Interviewer: The target is the beta subunit of a bacterial C-deglycosylation enzyme. The site is a strand near its C-terminus, together with a neighboring strand and a loop near its N-terminus.

The target sequence is: MLEKPCIQSRGFKNVEREGEIVGFQVNIRSLYYRGLWLSQLRPATVTVNGETYLVEQITWTINGVTYTQSEMAELGDVHWGLLEPATLTVAKEGGLESGSHEIEVNYTYSCSYFPPVADTVLGGTHKRTLILV

The starting design, an 80-residue minibinder, is: PTLEEVFEMALEPALAFARENGLSEAEVRRDVREFFDYIRDYGDLDYFGMDFYKNKNGRYVIDLYFGDDDDAYASFEYDQ

Co-folded model of the target and the binder:
Amino acid sequence: MLEKPCIQSRGFKNVEREGEIVGFQVNIRSLYYRGLWLSQLRPATVTVNGETYLVEQITWTINGVTYTQSEMAELGDVHWGLLEPATLTVAKEGGLESGSHEIEVNYTYSCSYFPPVADTVLGGTHKRTLILV
Amino acid sequence: PTLEEVFEMALEPALAFARENGLSEAEVRRDVREFFDYIRDYGDLDYFGMDFYKNKNGRYVIDLYFGDDDDAYASFEYDQ
Repeated sequence: MLEKPCIQSRGFKNVEREGEIVGFQVNIRSLYYRGLWLSQLRPATVTVNGETYLVEQITWTINGVTYTQSEMAELGDVHWGLLEPATLTVAKEGGLESGSHEIEVNYTYSCSYFPPVADTVLGGTHKRTLILV
Repeated sequence: PTLEEVFEMALEPALAFARENGLSEAEVRRDVREFFDYIRDYGDLDYFGMDFYKNKNGRYVIDLYFGDDDDAYASFEYDQ
């Protein structure tokens, strides 16, 4: 089911900490109908206008709790359900300029409980152009 | 930012898509303007997204979204 886009327009903005812009965020929604345990996720990447940010620059916020991607890999008892929002926050001094940005979010996930060699990996890249105001 | 400023921000990538693919810039401008006129009375302007692609029939498509992607939507198709 792919009727709703993964990347959401709402909430695309720069992130401030102590009066300084330290990055930007984009909201996404889970499209897997059974949802995902966080340990099923492989580290996501975010690409803006062709520039790809490192997996270590990206945190996830789900239900008000923020995780690094290495932390998520160890969480088999935290669930991200169908259409449940997650905020990806990308560390970037100064954030992004106002205007249009081509955003790509790539994440994949295992949907198998078999040993890693037998894992089925699904997911991929989602792309959308968003306006930063 | 004013609605007109957001319109100009949206128009930039739409016209670039038109130029890259030999589409009528005049038609694209008219269609983007029409969508912004339609959403003129909606609230916040930070809910805007666009998709640009070639569909299965070989036609070029500009999809415009406002809100949570279900609040307002328009899809325009073009030939070269």

How do they meet?

Designer: All structures and binding effects here are computed predictions, and none comes from an experiment. The binder's first strand pairs with the target through backbone hydrogen bonds, from binder Phe48 to target Ile131 and from binder Met50 to target Thr129. Its first helix lies over the target's Gly99, Ser100 and Ile131, while its loop of Asp68, Asp69 and Asp70 forms salt bridges with target Arg10, Arg128 and Lys4.

Interviewer: What happens in the first trial, with alanine in place of Gly49 in the binder's first strand?

Designer: It gives a predicted gain and becomes the reference, the best design so far, on which subsequent replacements are made. Glycine's backbone hydrogen bond to target Ser9 gives way to alanine's contact with target Arg128. Binder Val6 now meets target Ile131, and binder Asp69 trades target Pro5 for Gln8 and the Ser9 backbone. Binder Phe48 loses its backbone bond, and binder Asp68 its salt bridge. The added methyl may fill a small gap and steady the strand.

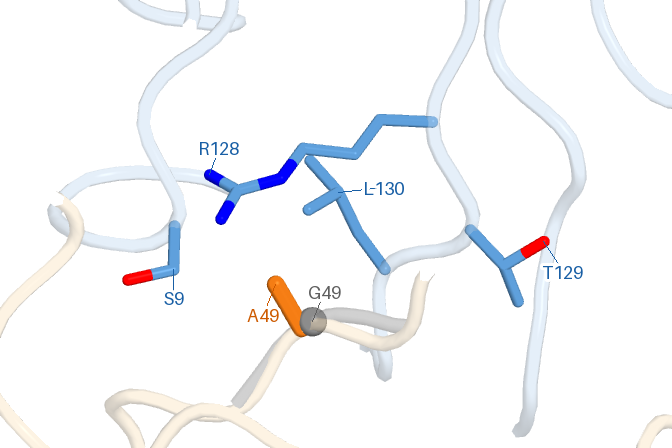
Alanine in place of Gly49, with the old side chain gray, the new one orange, and target Ser9, Arg128, Thr129 and Leu130 blue. Here and below, any dashes link polar atoms that lie close in one sampled model; some don't hold up in repeat predictions, and the text doesn't count them.

Interviewer: And proline in place of Gly67, in a binder loop?

Designer: That is expected to reduce affinity, so glycine stays. Glycine only grazes target Arg10, proline only grazes target Ser9, and binder Val6 loses touch with target Ile131. Proline restricts the backbone, which might distort the acidic loop that follows.

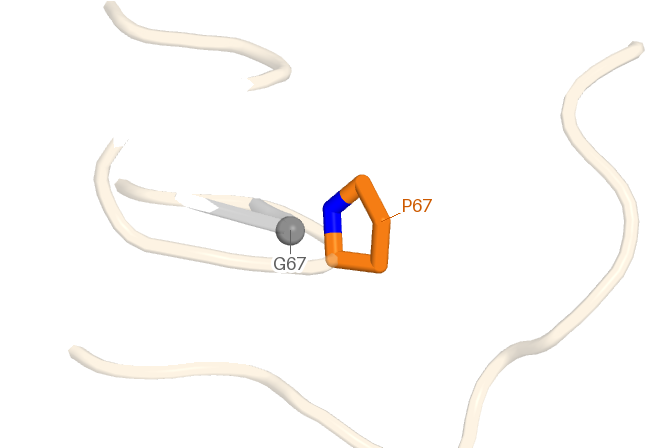
Proline in place of Gly67, with no target residue near enough to be drawn.

Interviewer: What about lysine in place of Ala74, in the binder's third strand?

Designer: It is computed to be favorable and joins Ala49 in the reference. Neither residue keeps a lasting contact with the target, although binder Asp46 now rests against target Val133. Any benefit seems indirect, and the contacts do not establish its cause.

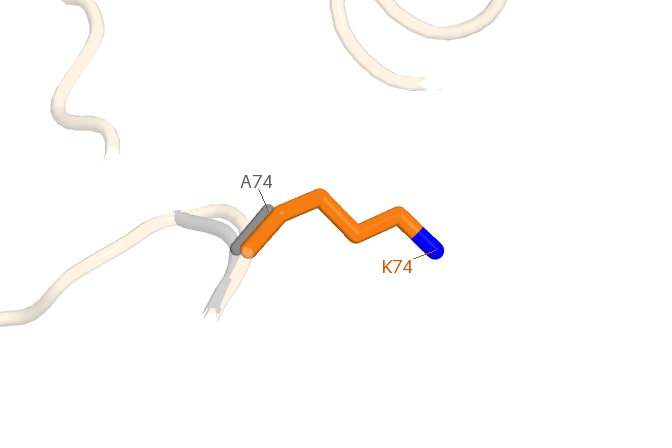
Lysine in place of Ala74, with no target residue within drawing range.

Interviewer: How does proline in place of Ala72, a binder loop residue, fare?

Designer: Predicted affinity is essentially unchanged, and the reference keeps alanine. Neither side chain engages the target. The contact between binder Asp46 and target Val133 disappears, suggesting that it counts for little alone.

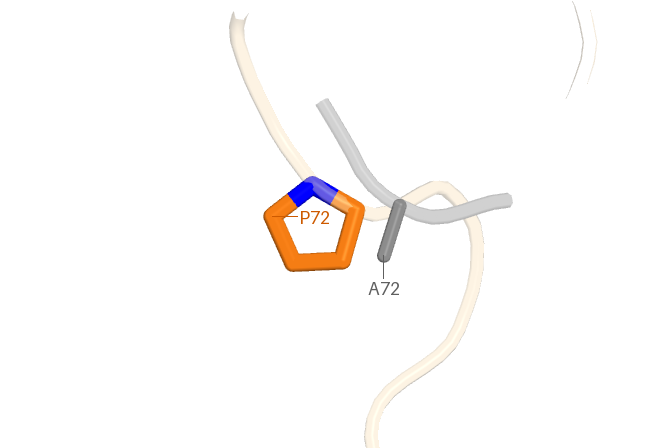
Proline in place of Ala72, with no target residue close enough to show.

Interviewer: At the binder's N-terminus, what does glutamine in place of Pro1 do?

Designer: The replacement is computed to be neutral and is not kept. Both residues lean on target Val133, so this contact apparently has no particular need for proline's ring.

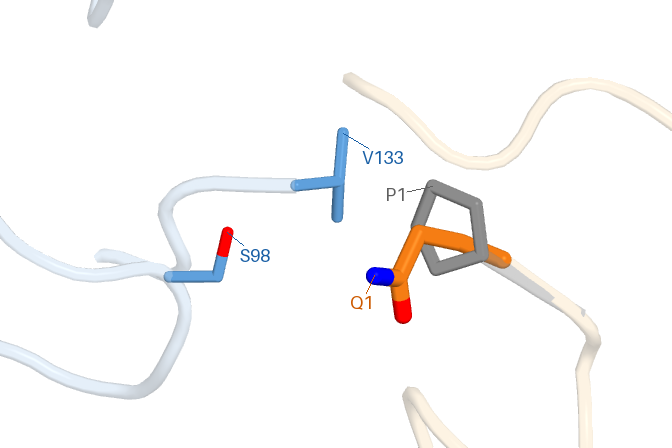
Glutamine in place of Pro1, beside target Ser98 and Val133.

Interviewer: Back in the binder's first strand, what comes of tryptophan in place of Phe48?

Designer: There is no clear predicted change, so the reference stands. Either ring lies against target Ile131. Binder Tyr47 picks up target Ser9, while binder Asp46 lets go of target Val133. There seems to be room for a larger ring, but no reward for it.

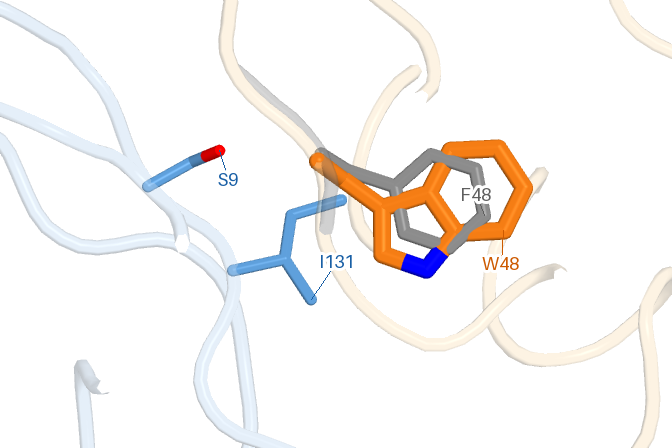
Tryptophan in place of Phe48, near target Ser9 and Ile131.

Interviewer: Next door, what about glycine in place of Ala49?

Designer: This is a predicted loss, and alanine remains. The contact with target Arg128 reverts to a backbone hydrogen bond with target Ser9. Binder Asp68 regains its salt bridge, but binder Tyr47 loses its hydrogen bond to target Arg10, and binder Asp46 and Asp69 part from target Val133 and Gln8, respectively. This agrees with the first trial: the methyl appears useful, with or without binder Lys74.

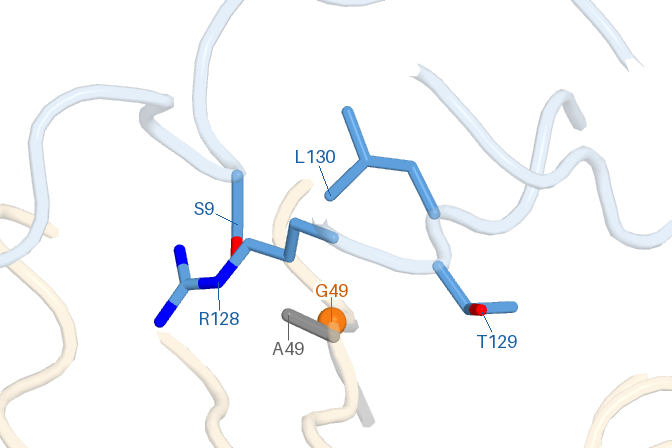
Glycine in place of Ala49, with target Ser9, Arg128, Thr129 and Leu130.

Interviewer: Further along that strand, how does asparagine in place of Phe52 turn out?

Designer: It is expected to reduce affinity sharply and is dropped. Phenylalanine covers target Thr129, whereas the shorter, polar asparagine finds no stable partner on the target. Binder Met50 also separates from target Ile131, and the links from binder Tyr47 to target Arg10 and binder Asp69 to target Gln8 weaken, though binder Asp68 recovers its salt bridge. The ring probably supports the nonpolar packing around it.

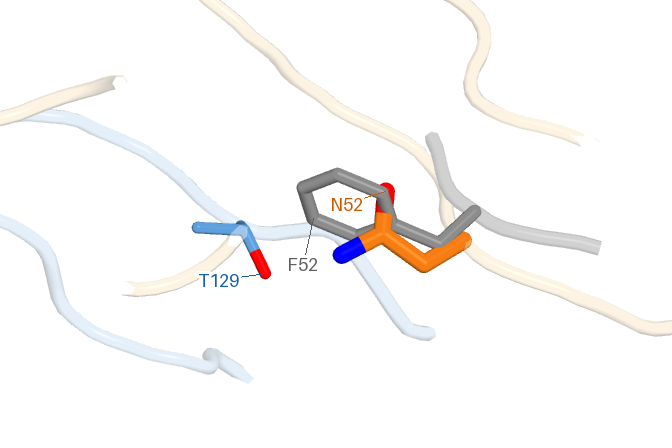
Asparagine in place of Phe52, shown with target Thr129.

Interviewer: In the binder's first helix, what follows from glutamine in place of Met9?

Designer: That is computed to be unfavorable, so methionine is retained. Methionine touches target Gly99 and Ile131, and its backbone hydrogen bonds to target Ser100. Glutamine keeps Gly99 and bonds to the Ser100 backbone, but gives up Ile131. Binder Pro1 and Asp46 also leave target Val133. A polar amide is likely a poor substitute against the hydrocarbon of an isoleucine.

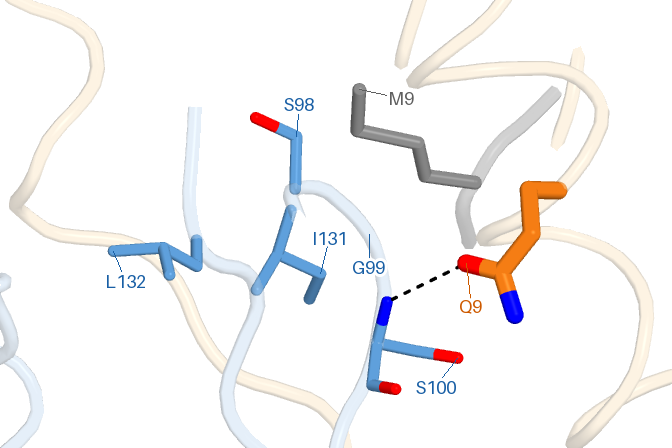
Glutamine in place of Met9, among target Ser98, Gly99, Ser100, Ile131 and Leu132.

Interviewer: What of histidine in place of Met50, in the binder's first strand?

Designer: The predicted loss is large, and the reference holds. Histidine preserves methionine's backbone bond to target Thr129 and its contacts with Thr129 and Ile131, even adding a hydrogen bond to target Ser100. Binder Val6, Gly67 and Asp68 gain contacts too. However, binder Pro13 and Phe52 come away from Thr129, and binder Asp51 loses its salt bridge to target Arg128. The rigid, polar ring may unsettle its neighbors at a cost that the new bonds cannot repay.

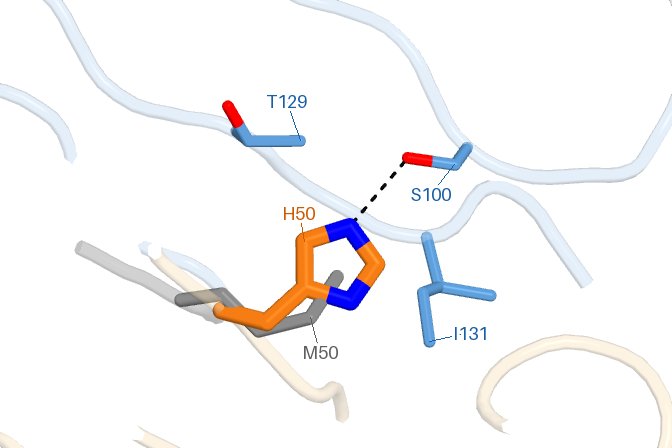
Histidine in place of Met50, facing target Ser100, Thr129 and Ile131.

Interviewer: And valine in place of Ala49 on the same strand?

Designer: It is computed to be strongly unfavorable and is set aside. Valine reaches target Ser9 and Leu130 as well as alanine's partner, Arg128. Meanwhile, binder Asp69 loses its contact with target Gln8 and its hydrogen bonds to Ser9. The branched side chain plausibly crowds the spot where that binder loop docks.

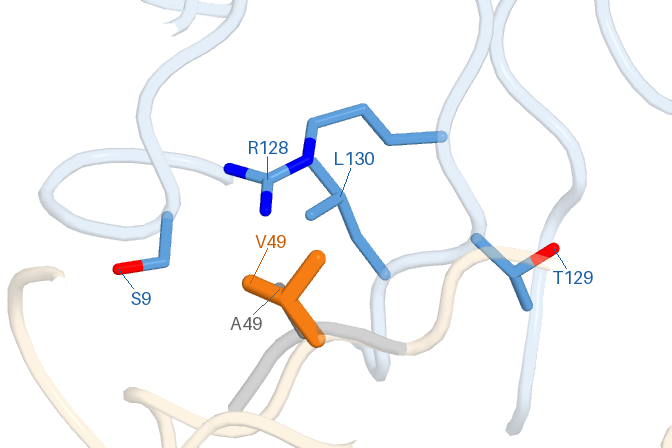
Valine in place of Ala49, alongside target Ser9, Arg128, Thr129 and Leu130.

Interviewer: What does the binder make of tryptophan in place of Met50?

Designer: Affinity is expected to fall steeply, so methionine stays. No reliable bound arrangement emerges, leaving no new contacts to compare with methionine's hold on target Thr129 and Ile131. Taken with histidine, this suggests that a flexible, nonpolar chain fits here better than a ring.

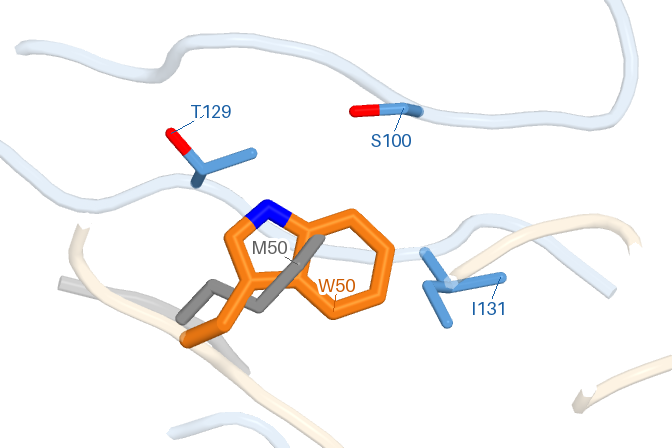
Tryptophan in place of Met50, with target Ser100, Thr129 and Ile131.

Interviewer: How about glutamate in place of Ala49 in the binder?

Designer: That brings a large predicted loss and is not carried forward. Alanine sits against target Arg128, and glutamate might seem a natural partner for that charge, but the complex becomes too uncertain to interpret. Across glycine, valine and glutamate, the simplest inference is a space that suits a methyl group and little more.

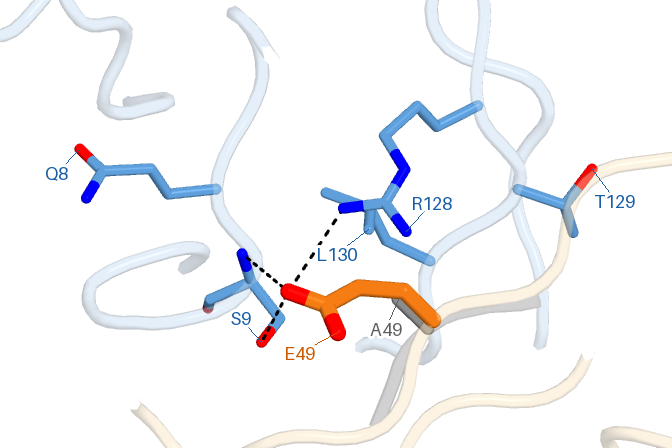
Glutamate in place of Ala49, with target Gln8, Ser9, Arg128, Thr129 and Leu130.

Interviewer: On the binder's first helix, what happens with phenylalanine in place of Val6?

Designer: Expected affinity stays about level, and valine is kept. The ring maintains valine's contact with target Ile131 and extends to target Val133, which binder Asp46 releases. Binder Tyr47 gains a backbone hydrogen bond to target Ser9. These exchanges may simply cancel.

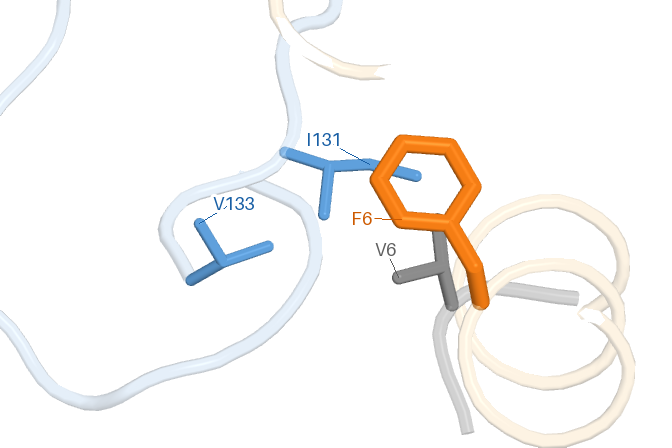
Phenylalanine in place of Val6, next to target Ile131 and Val133.

Interviewer: One helical turn along, what about glutamate in place of Ala10?

Designer: The replacement is computed to be highly unfavorable, leaving the reference as it is. Alanine just brushes target Ile131, and with glutamate the binder cannot be placed reliably. A longer, charged side chain may disturb this nonpolar patch or the binder's own fold, but no contacts are available to settle that.

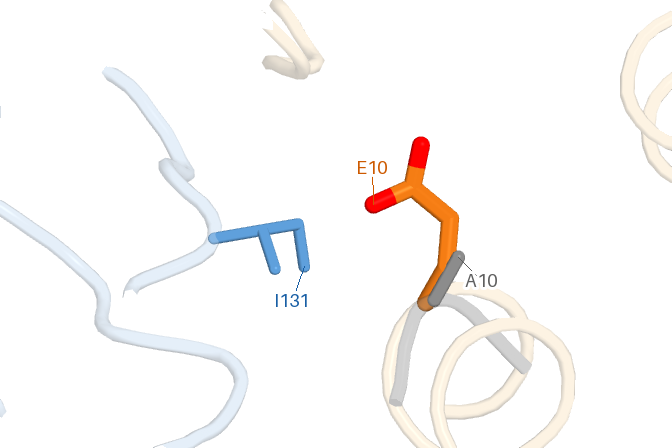
Glutamate in place of Ala10, shown with target Ile131.

Interviewer: And isoleucine in place of Phe48, in the binder's first strand?

Designer: It is expected to enhance affinity and enters the reference. Isoleucine rests on target Ile131 as phenylalanine does, so the contacts do not explain the gain. Since tryptophan offers no advantage, shape may matter more than size, and beta-branched residues generally suit strands.

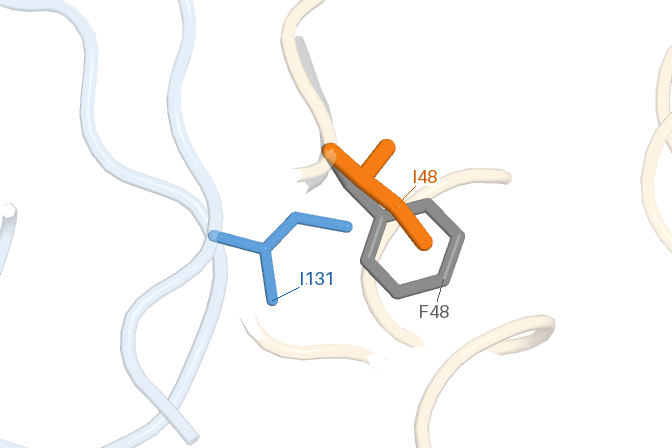
Isoleucine in place of Phe48, beside target Ile131.

Interviewer: Which design comes out best overall?

Designer: The one combining isoleucine in place of Phe48, alanine in place of Gly49 and lysine in place of Ala74. It shows a large predicted gain over the start, with a confidently modelled interface.

Its sequence is: PTLEEVFEMALEPALAFARENGLSEAEVRRDVREFFDYIRDYGDLDYIAMDFYKNKNGRYVIDLYFGDDDDAYKSFEYDQ

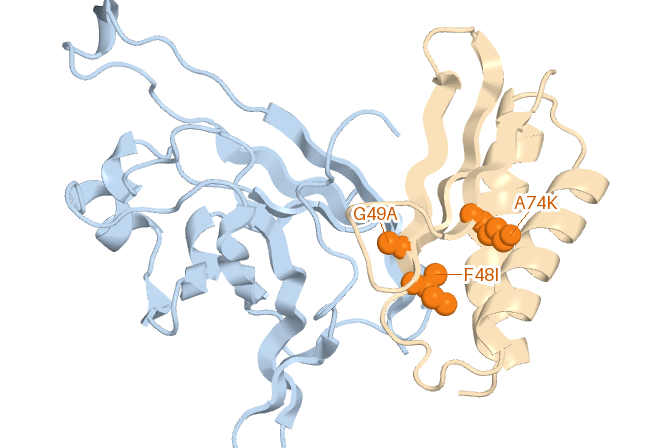
The whole final complex, with the target pale blue, the binder pale orange, and the changed side chains of binder Ile48, Ala49 and Lys74 as orange spheres.

Interviewer: So what does this target want from a binder?

Designer: The predictions favor a strand paired with the target's backbone at Thr129, with nonpolar side chains covering target Thr129 and Ile131. On that binder strand, they prefer isoleucine at 48, a small alanine at 49, flexible methionine at 50 and phenylalanine at 52. On the helix, they prefer methionine at 9 and alanine at 10.

Around this core, the best model pairs acidic binder residues with basic target ones: Asp51 and Asp69 with Arg128, and Asp70 with Lys4 and Arg29. Binder Asp69 also hydrogen bonds to target Ser9. Lysine is favored at binder position 74 without a direct contact, while positions 1, 6 and 72 tolerate the replacements tried.

In the binder, the predictions argue against glycine or added bulk at 49, rings at 50, polar amides at 9 and 52, glutamate at 10 and proline at 67. They also caution against adding a contact at one position when it displaces the contacts of its neighbors.